The nanobody covers a mostly helical surface of a ParE-like toxin domain-containing protein from the Parcubacteria group, along with a strand near the protein's N-terminus. This surface combines exposed hydrophobic side chains with basic and acidic ones.

Target sequence: MISSTTEKFELLFSKLPPHVQKSARRNLFMWMNNPSHPSLLFKKPFAGKPFWSIRITKGYRAIGYLKSDQMFWFWIGNHDDYERFLAKL

Starting nanobody sequence: EVQLVESGGGVVQPGGSLRLSCAASGSISSSSDLAWYRQAPGKQRELVALIEVDGDIKSADSVKGRFTISRVNAKDTVYLQMNSLRPEDTALYYCYMFRFGGRSLSNYWGQGTLVTVSS

Here is the predicted structure of the unmutated complex.
């Protein structure tokens, strides 16, 4: 199974604290194997849009775009930035 | 594309040891997490041991102190040393790789190697 990350995602990821980077890697590992795992909180933040989110830690989230049965992870950041990002969509 | 090929399974008496190997057809790299899973008849597939890209190791409670995962990147190989085997360790053992980097996430499963612990 293959999923993609965008250049923006990789930039945002590189700026995260090291312990958050490690948690992101673990949760993407888990998502690839079991996207329904309860700790992921894999859900659509908007009805009718192809965006999905997962929990990385208590304070961090990642957002992907689902197209043609492929996930494109394009954003990762802290919870406050996540809420602001969602408010602009 | 990566192919994973397990070997080393077989029949062993309780208390015995086996070493499983998993050879990758593509490079295992510093961007790969590697794991062994197992599935016994009538049970869900479960994680046995994981070695992360940074060398951190996680193991199932049921195998702690008995099973050791290791990797040799120069050989593109991951190993599972299984000691003090018990009948409940009987299962099909799968090699698993997760890669994160180069704008992609990917995972790969081997076909499995059977381990039977019986007298």
């Amino acid at each position: 199974m293959i999923s993609s990350t965008t250049e923006k995602f990789e930039l945002l990821f590189s700026k995260l604290p090291p312990h958050v980077q490690k948690s992101a890697r673990r949760n993407l590992f888990m998502w690839m194997n079991n996207p329904s795992h309860p700790s992921l909180l894999f859900k659509k933040p908007f009805a009718g849009k192809p965006f999905w989110s997962i929990r990385i830690t208590k304070g961090y989230r990642a957002i992907g775009y689902l197209k043609s049965d492929q996930m494109f992870w394009f954003w990762i950041g802290n919870h406050d930035d996540y809420e602001r990002f969602l408010a602009k969509l | 594309e990566v192919q994973l090929v397990e070997s080393g399974g077989g029949v062993v008496q309780p208390g015995g040891s086996l070493r499983l190997s998993c050879a990758a057809s593509g490079s295992i790299s510093s961007s790969s997490d590697l794991a062994w899973y197992r599935q016994a008849p009538g049970k869900q597939r479960e994680l046995v041991a994981l070695i992360e890209v940074d060398g951190d190791i996680k193991s199932a409670d049921s195998v702690k102190g008995r099973f050791t995962i290791s990797r040799v990147n120069a050989k593109d190989t991951v190993y599972l040393q299984m000691n003090s085997l018990r009948p409940e360790d009987t299962a099909l053992y799968y090699c698993y790789m997760f890669r994160f980097g180069g704008r992609s996430l990917s995972n790969y499963w081997g076909q499995g190697t059977l381990v039977t612990v019986s007298s």

Both chains are numbered sequentially, without an antibody numbering scheme. All structures, and the effect of every change, are computed rather than measured. Changes are always in the binder, and each mutant is compared with the reference, the best design up to that point. Changes are carried forward only when a mutant becomes the reference.

## Mutant 1

Changing phenylalanine 98 to valine and serine 104 to threonine gives a large predicted loss. In the reference, binder Phe98 in CDR3 rests against target Leu28, Phe29 and Met32, while Ser104 only grazes the target's strand. The mutant cannot be placed reliably. Valine may be too short to cover the hydrophobic patch, though its effect is not isolated.

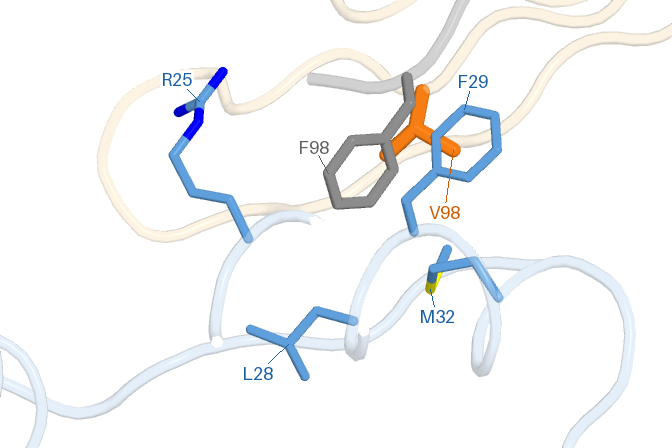
Phenylalanine 98 to valine near target Leu28, Phe29 and Met32, with the old side chain gray, the new one orange and target residues blue. The close-ups each come from a single predicted structure, whose polar contacts are dashed; a bond that most other predictions lack is treated as absent in the text.

## Mutant 2

Aspartate 33 to glutamine with leucine 50 to isoleucine produces a large predicted loss. The original residues, in CDR1 and CDR2 respectively, both touch target Phe29. No dependable complex emerges, perhaps because a longer side chain and a differently branched one fit less well around that ring.

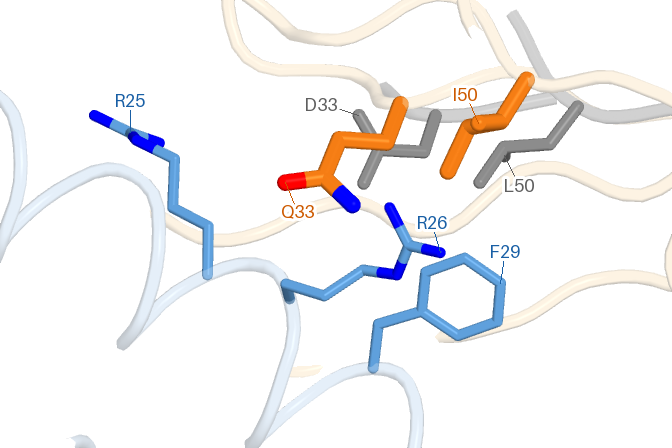
Aspartate 33 to glutamine and leucine 50 to isoleucine, with target Arg25, Arg26 and Phe29.

## Mutant 3

Serine 31 to asparagine and lysine 58 to isoleucine yield a predicted gain, and this mutant becomes the reference. Binder position 31 keeps its backbone hydrogen bond to target Arg25. In CDR2, Lys58 had put a positive charge near target Arg26, whereas Ile58 lies against that arginine, and binder Glu52 gives up its packing there. Relief of charge repulsion is a plausible explanation, although neither change is tested alone.

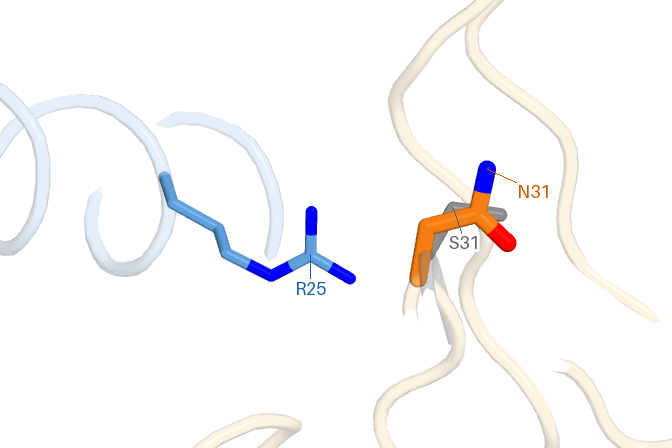
Serine 31 to asparagine beside target Arg25.

## Mutant 4

With arginine 103 to threonine and serine 104 to leucine, the predicted loss is large. Binder Arg103 forms a salt bridge with target Glu7, lies against Glu10, and hydrogen-bonds through its backbone to Thr5 and Glu10. Its neighbor Ser104 makes little contact. The mutant's position is uncertain, so the loss cannot be traced to any one interaction.

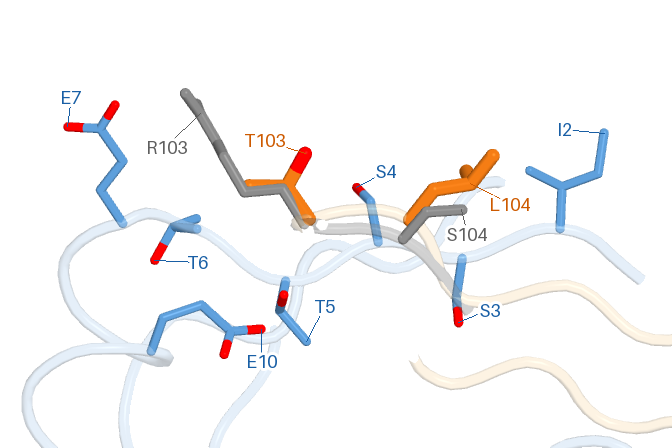
Arginine 103 to threonine and serine 104 to leucine, with target Ile2 through Glu7 and Glu10.

## Mutant 5

Combining serine 32 to threonine, tyrosine 96 to methionine and arginine 103 to histidine brings a large predicted loss. Binder Thr32 loses serine's faint contact with target Arg25, and Met96 retains target Phe29 but not Asn33. His103 still bonds to target Thr5, but lacks the Glu7 salt bridge and the Glu10 contacts.

Elsewhere, binder Asp33 leaves target Phe29, binder Phe100 loses its backbone bond to Arg25, and binder Asn107 replaces Tyr37 in bonding to Asn33. These scattered differences suggest a general loosening along the target helix.

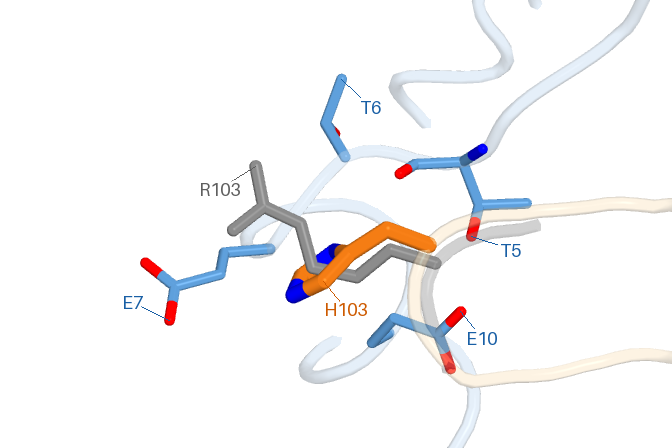
Arginine 103 to histidine, with target Thr5, Thr6, Glu7 and Glu10.

## Mutant 6

Aspartate 56 to glutamate and leucine 105 to tryptophan lead to a large predicted loss. Binder Asp56 pairs with target Lys22, while Leu105 sits among target Ser3, Thr5, Leu28 and Met32 and bonds to the Ser3 backbone. The modelled complex is unreliable. Glutamate preserves the charge, so crowding by tryptophan seems the likelier cause.

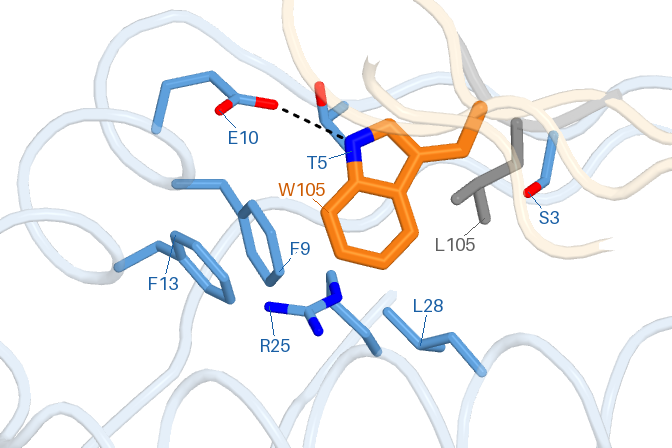
Leucine 105 to tryptophan, with target Ser3, Thr5, Phe9 and Leu28.

## Mutant 7

The mutant with phenylalanine 100 to isoleucine and leucine 105 to phenylalanine shows a large predicted loss. Binder Phe100 normally contacts target Phe9, Phe13, Arg25 and Leu28, sharing the last with Leu105. No convincing arrangement is found for the mutant. Both new residues are hydrophobic, which suggests that shape matters here as well.

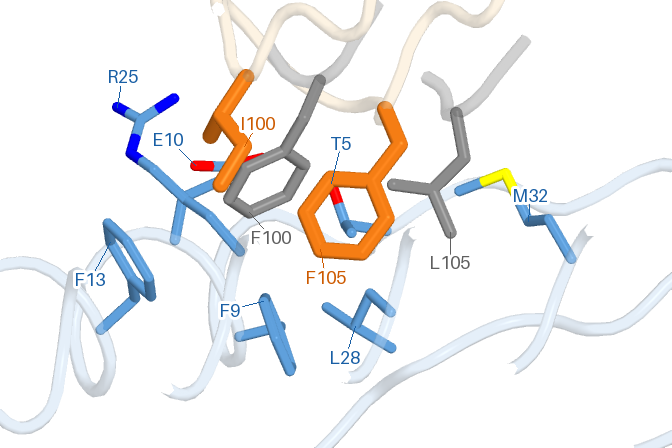
Phenylalanine 100 to isoleucine and leucine 105 to phenylalanine, with target Phe9, Phe13, Arg25, Leu28 and Met32.

## Mutant 8

Pairing valine 53 to proline with leucine 105 to phenylalanine results in a large predicted loss and no trustworthy placement. Binder Val53 lies against target Arg25, and proline could distort CDR2 there. Every aromatic tried at position 105 has accompanied a loss, consistent with limited room between the target's strand and helix.

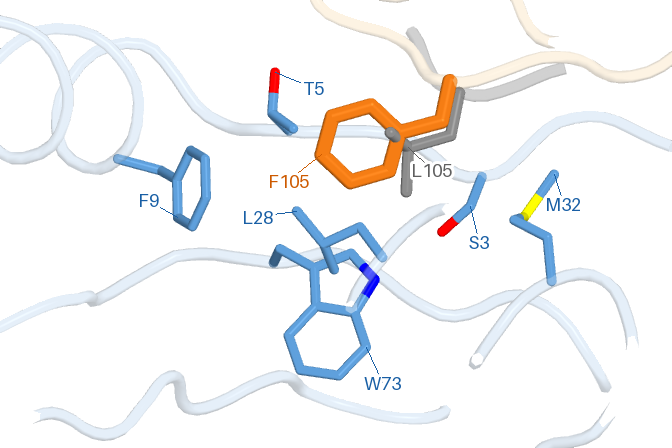
Leucine 105 to phenylalanine, with target Ser3, Thr5, Leu28, Met32 and Trp73.

## Mutant 9

Serine 32 to lysine with aspartate 54 to phenylalanine causes a large predicted loss. In the reference, binder Ser32 brushes target Arg25 and Asp54 forms a salt bridge with target Lys22. The mutant's contacts cannot be resolved, but adding a positive charge and removing a negative one should both suit this basic surface poorly.

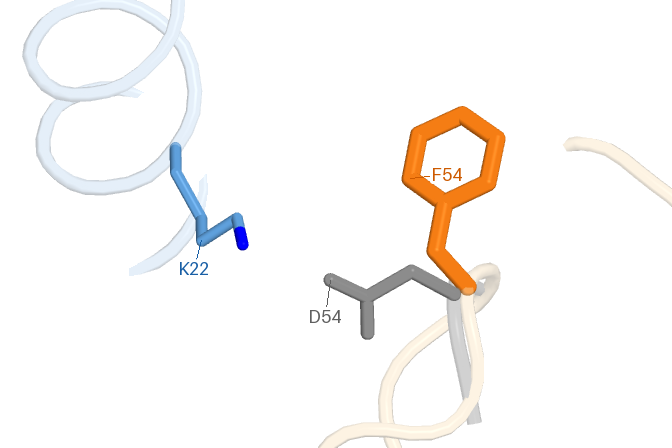
Aspartate 54 to phenylalanine beside target Lys22.

## Mutant 10

For phenylalanine 98 to methionine with serine 106 to isoleucine, the result is a large predicted loss. The original residues contact the target's Leu28, Phe29 and Met32 patch and its Ile2, respectively. The mutant has no well-defined position. Flexible methionine, like valine, may be a poor substitute for a broad ring, though Ile106 could also contribute.

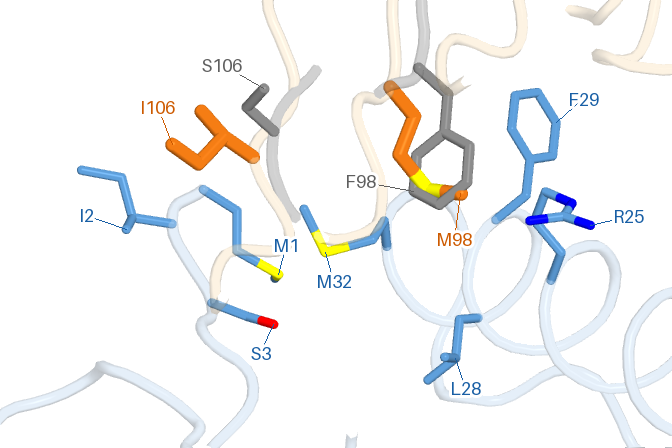
Phenylalanine 98 to methionine and serine 106 to isoleucine, with target Ile2, Leu28, Phe29 and Met32.

## Mutant 11

Aspartate 54 to tyrosine, aspartate 56 to histidine and arginine 103 to glutamine together give a large predicted loss. They remove the charges behind both aspartates' salt bridges with target Lys22 and the arginine's with target Glu7. The binder is no longer placed with confidence, possibly because charge pairing weakens at opposite ends of the interface.

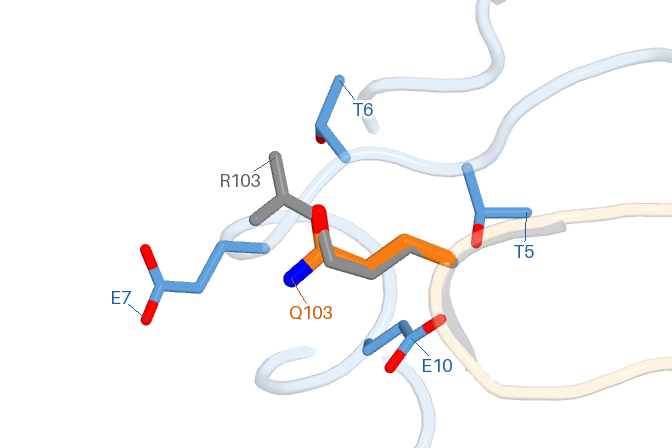
Arginine 103 to glutamine, with target Thr5, Thr6, Glu7 and Glu10.

## Mutant 12

Changing glycine 102 to asparagine and serine 104 to aspartate gives a predicted gain, making this the new reference. Binder Asn102 only skims target Glu10, as glycine did, and Asp104 lacks even serine's light contact with the strand. Binder Glu52 regains packing against target Arg26 and binder Leu105 reaches target Ser4, while Arg103 loses its backbone bond to target Thr5. The new side chains' contacts do not explain the gain, which may reflect an adjustment of CDR3.

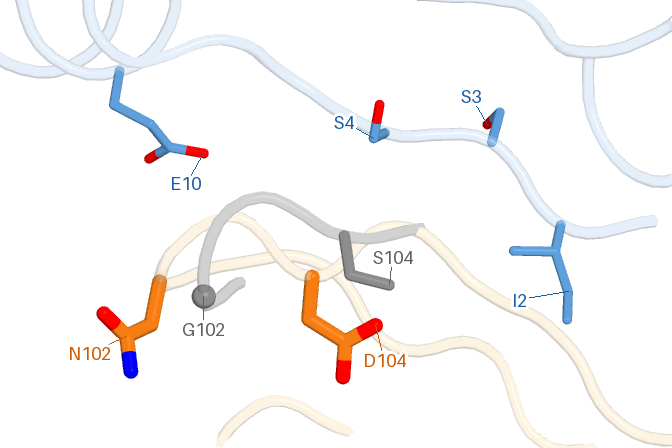
Glycine 102 to asparagine and serine 104 to aspartate, with target Ile2, Ser3, Ser4 and Glu10.

## Mutant 13

Asparagine 31 to serine and tyrosine 96 to arginine incur a large predicted loss, with no reliable complex. Binder Asn31 bonds to target Arg25 through its backbone, as serine did at the start. Suspicion therefore falls more on Arg96, which replaces a ring that contacts target Phe29 and hydrogen-bonds to target Asn33 with a flexible, charged chain.

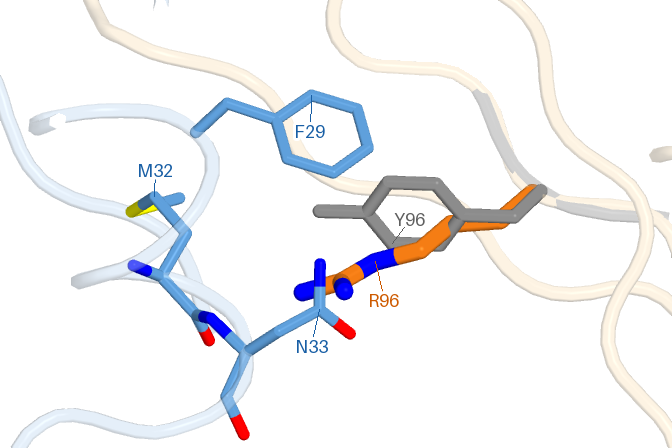
Tyrosine 96 to arginine, laid onto the earlier design's pose, with target Phe29, Met32 and Asn33.

## Mutant 14

Phenylalanine 98 to leucine with phenylalanine 100 to tryptophan registers a large predicted loss. Binder Leu98 keeps target Phe29 and Met32 but misses Leu28. Trp100 touches target Arg25 and Leu28 but loses Thr5, Phe9, Phe13 and the backbone bond to Arg25.

Binder Arg103 recovers its bond to target Thr5, yet binder Asn31 and Asp33 lose their hydrogen bond and salt bridge to Arg25, and Leu105 leaves Ser4. The smaller and larger replacements together appear to fit less closely than the phenylalanines.

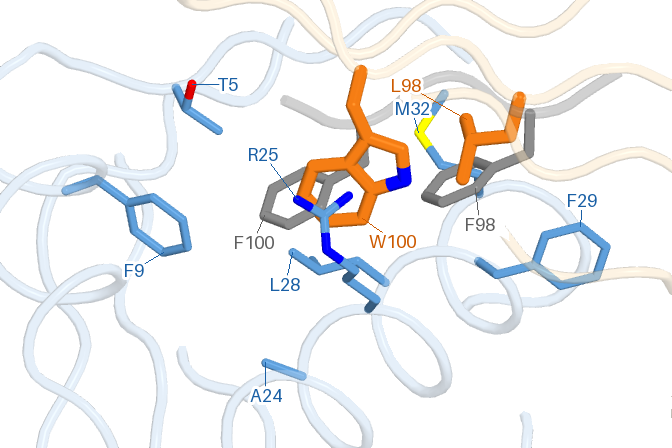
Phenylalanine 98 to leucine and phenylalanine 100 to tryptophan, with target Phe9, Arg25, Leu28, Phe29 and Met32.

## Mutant 15

Serine 32 to threonine, valine 53 to asparagine and arginine 103 to glycine deliver a predicted gain, and the mutant takes over as reference. Binder Thr32 remains marginal to target Arg25, while Asn53 keeps valine's contact with that arginine and adds a hydrogen bond. Gly103 gives up packing against target Glu10 but preserves the backbone bond to it. Binder Asn107 gains a bond to the target Met32 backbone as Tyr96 leaves target Asn33.

The new hydrogen bonds may account for the gain, though no change is isolated. Arginine is evidently dispensable at position 103 in this background.

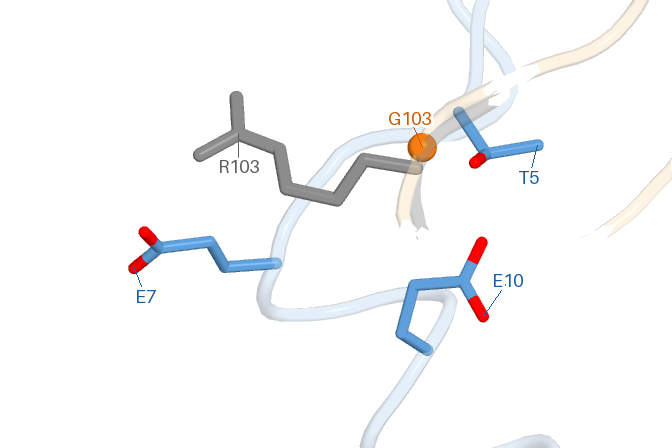
Arginine 103 to glycine, with target Thr5, Glu7 and Glu10.

## Mutant 16

Replacing three rings, tyrosine 96 to valine, phenylalanine 98 to leucine and phenylalanine 100 to proline, gives a large predicted loss. In the reference these binder residues together cover target Phe9, Phe13, Arg25, Leu28, Phe29 and Met32. The mutant finds no credible fit, probably because smaller side chains cannot span that surface and proline restricts the loop.

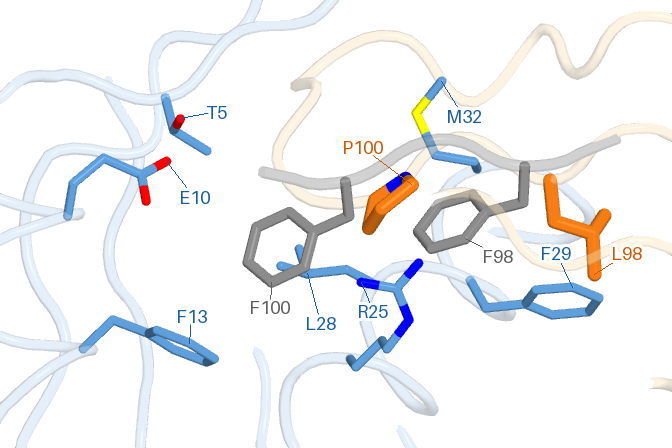
Phenylalanine 98 to leucine and phenylalanine 100 to proline, laid onto the earlier design's pose, with target Phe13, Arg25, Leu28, Phe29 and Met32.

## Mutant 17

Asparagine 53 to glutamine, aspartate 54 to methionine and asparagine 107 to leucine amount to a large predicted loss. The original residues make polar contacts with target Arg25, Lys22 and the Met32 backbone, respectively. The mutant's placement is unclear, but methionine and leucine side chains cannot reproduce those bonds, and glutamine may be too long.

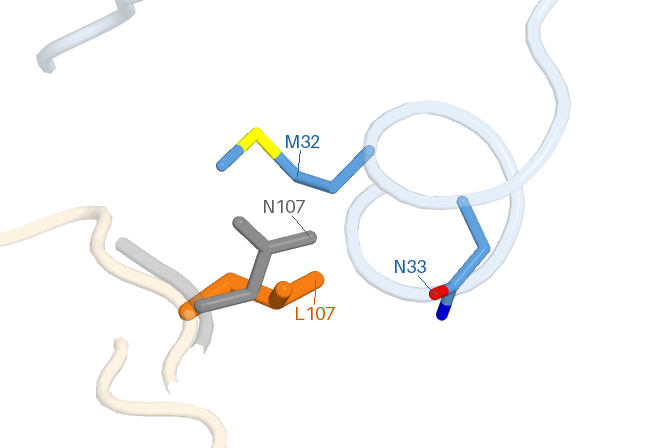
Asparagine 107 to leucine, with target Met32 and Asn33.

## Mutant 18

With asparagine 31 to histidine, leucine 50 to phenylalanine and asparagine 102 to serine, the mutant shows a large predicted loss. All three binder positions keep their contacts: the backbone bond to target Arg25, packing against Phe29 and a glancing touch on Glu10. Binder Tyr37 and Trp109 even add packing against target Asn33. The contacts do not account for this result.

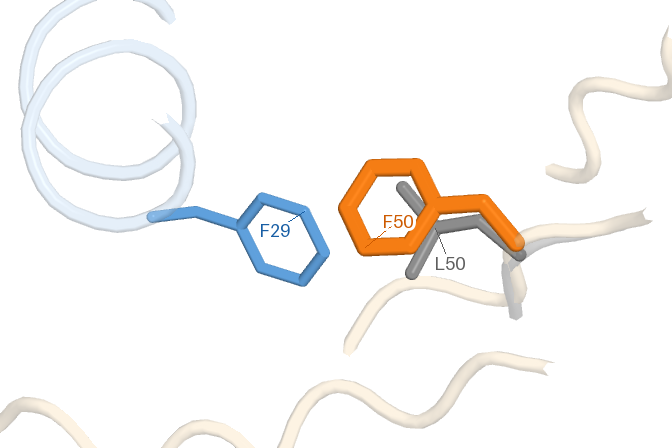
Leucine 50 to phenylalanine beside target Phe29.

## Mutant 19

Glutamate 52 to aspartate with glycine 103 to histidine gives a predicted loss. Binder Asp52 retains the salt bridges to target Lys22 and Arg26 but no longer lies against Arg26. His103 keeps the backbone bond to target Glu10 and adds packing with Glu7 and Glu10, while binder Trp109 reaches target Asn33. The shorter acid may fit less well, or histidine may constrain the loop.

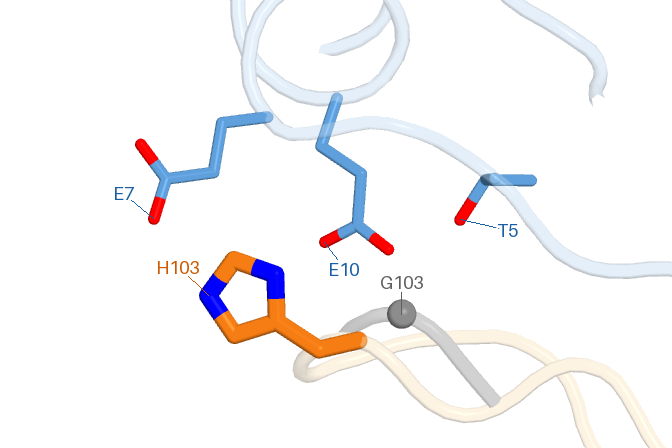
Glycine 103 to histidine, with target Thr5, Glu7 and Glu10.

## Final design

Mutant 15 is the best overall, a large predicted gain over the start, with a moderately confident modelled interface. It carries Asn31, Thr32, Asn53, Ile58, Asn102, Gly103 and Asp104.

Final nanobody sequence: EVQLVESGGGVVQPGGSLRLSCAASGSISSNTDLAWYRQAPGKQRELVALIENDGDIISADSVKGRFTISRVNAKDTVYLQMNSLRPEDTALYYCYMFRFGNGDLSNYWGQGTLVTVSS

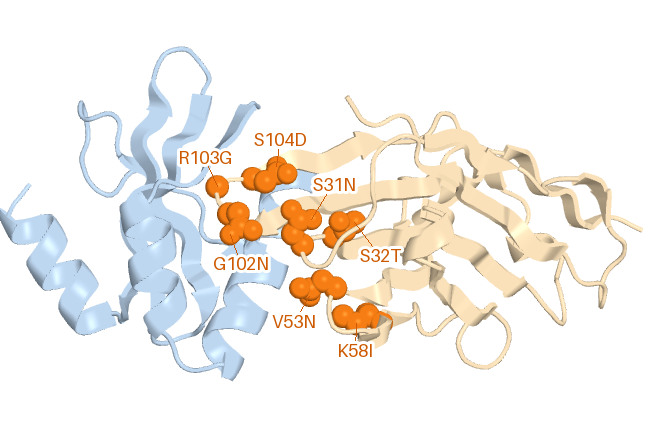
The final complex, with the target pale blue, the binder pale orange and side chains that differ from the start as orange spheres.

## What the predictions favor

The predictions favor aromatic residues at binder positions 96, 98 and 100, specifically tyrosine and two phenylalanines, covering target Phe9, Phe13, Leu28, Phe29 and Met32. Leucine suits position 105, between the target's strand and helix, and position 50, against target Phe29.

Around target Lys22, Arg25 and Arg26, they favor acidic binder residues (Asp33, Glu52, Asp54 and Asp56), a hydrogen-bonding Asn53 and an uncharged position 58. Binder Tyr37 and Asn107 supply hydrogen bonds to target Asn33 and the Met32 backbone. Position 103 can reach target Glu10 through its backbone alone.

The predictions argue against resizing the central aromatics, enlarging Leu105, removing the acids that face target Lys22 or adding positive charge near the basic patch. Because every mutant combines changes, these single-position preferences remain inferences.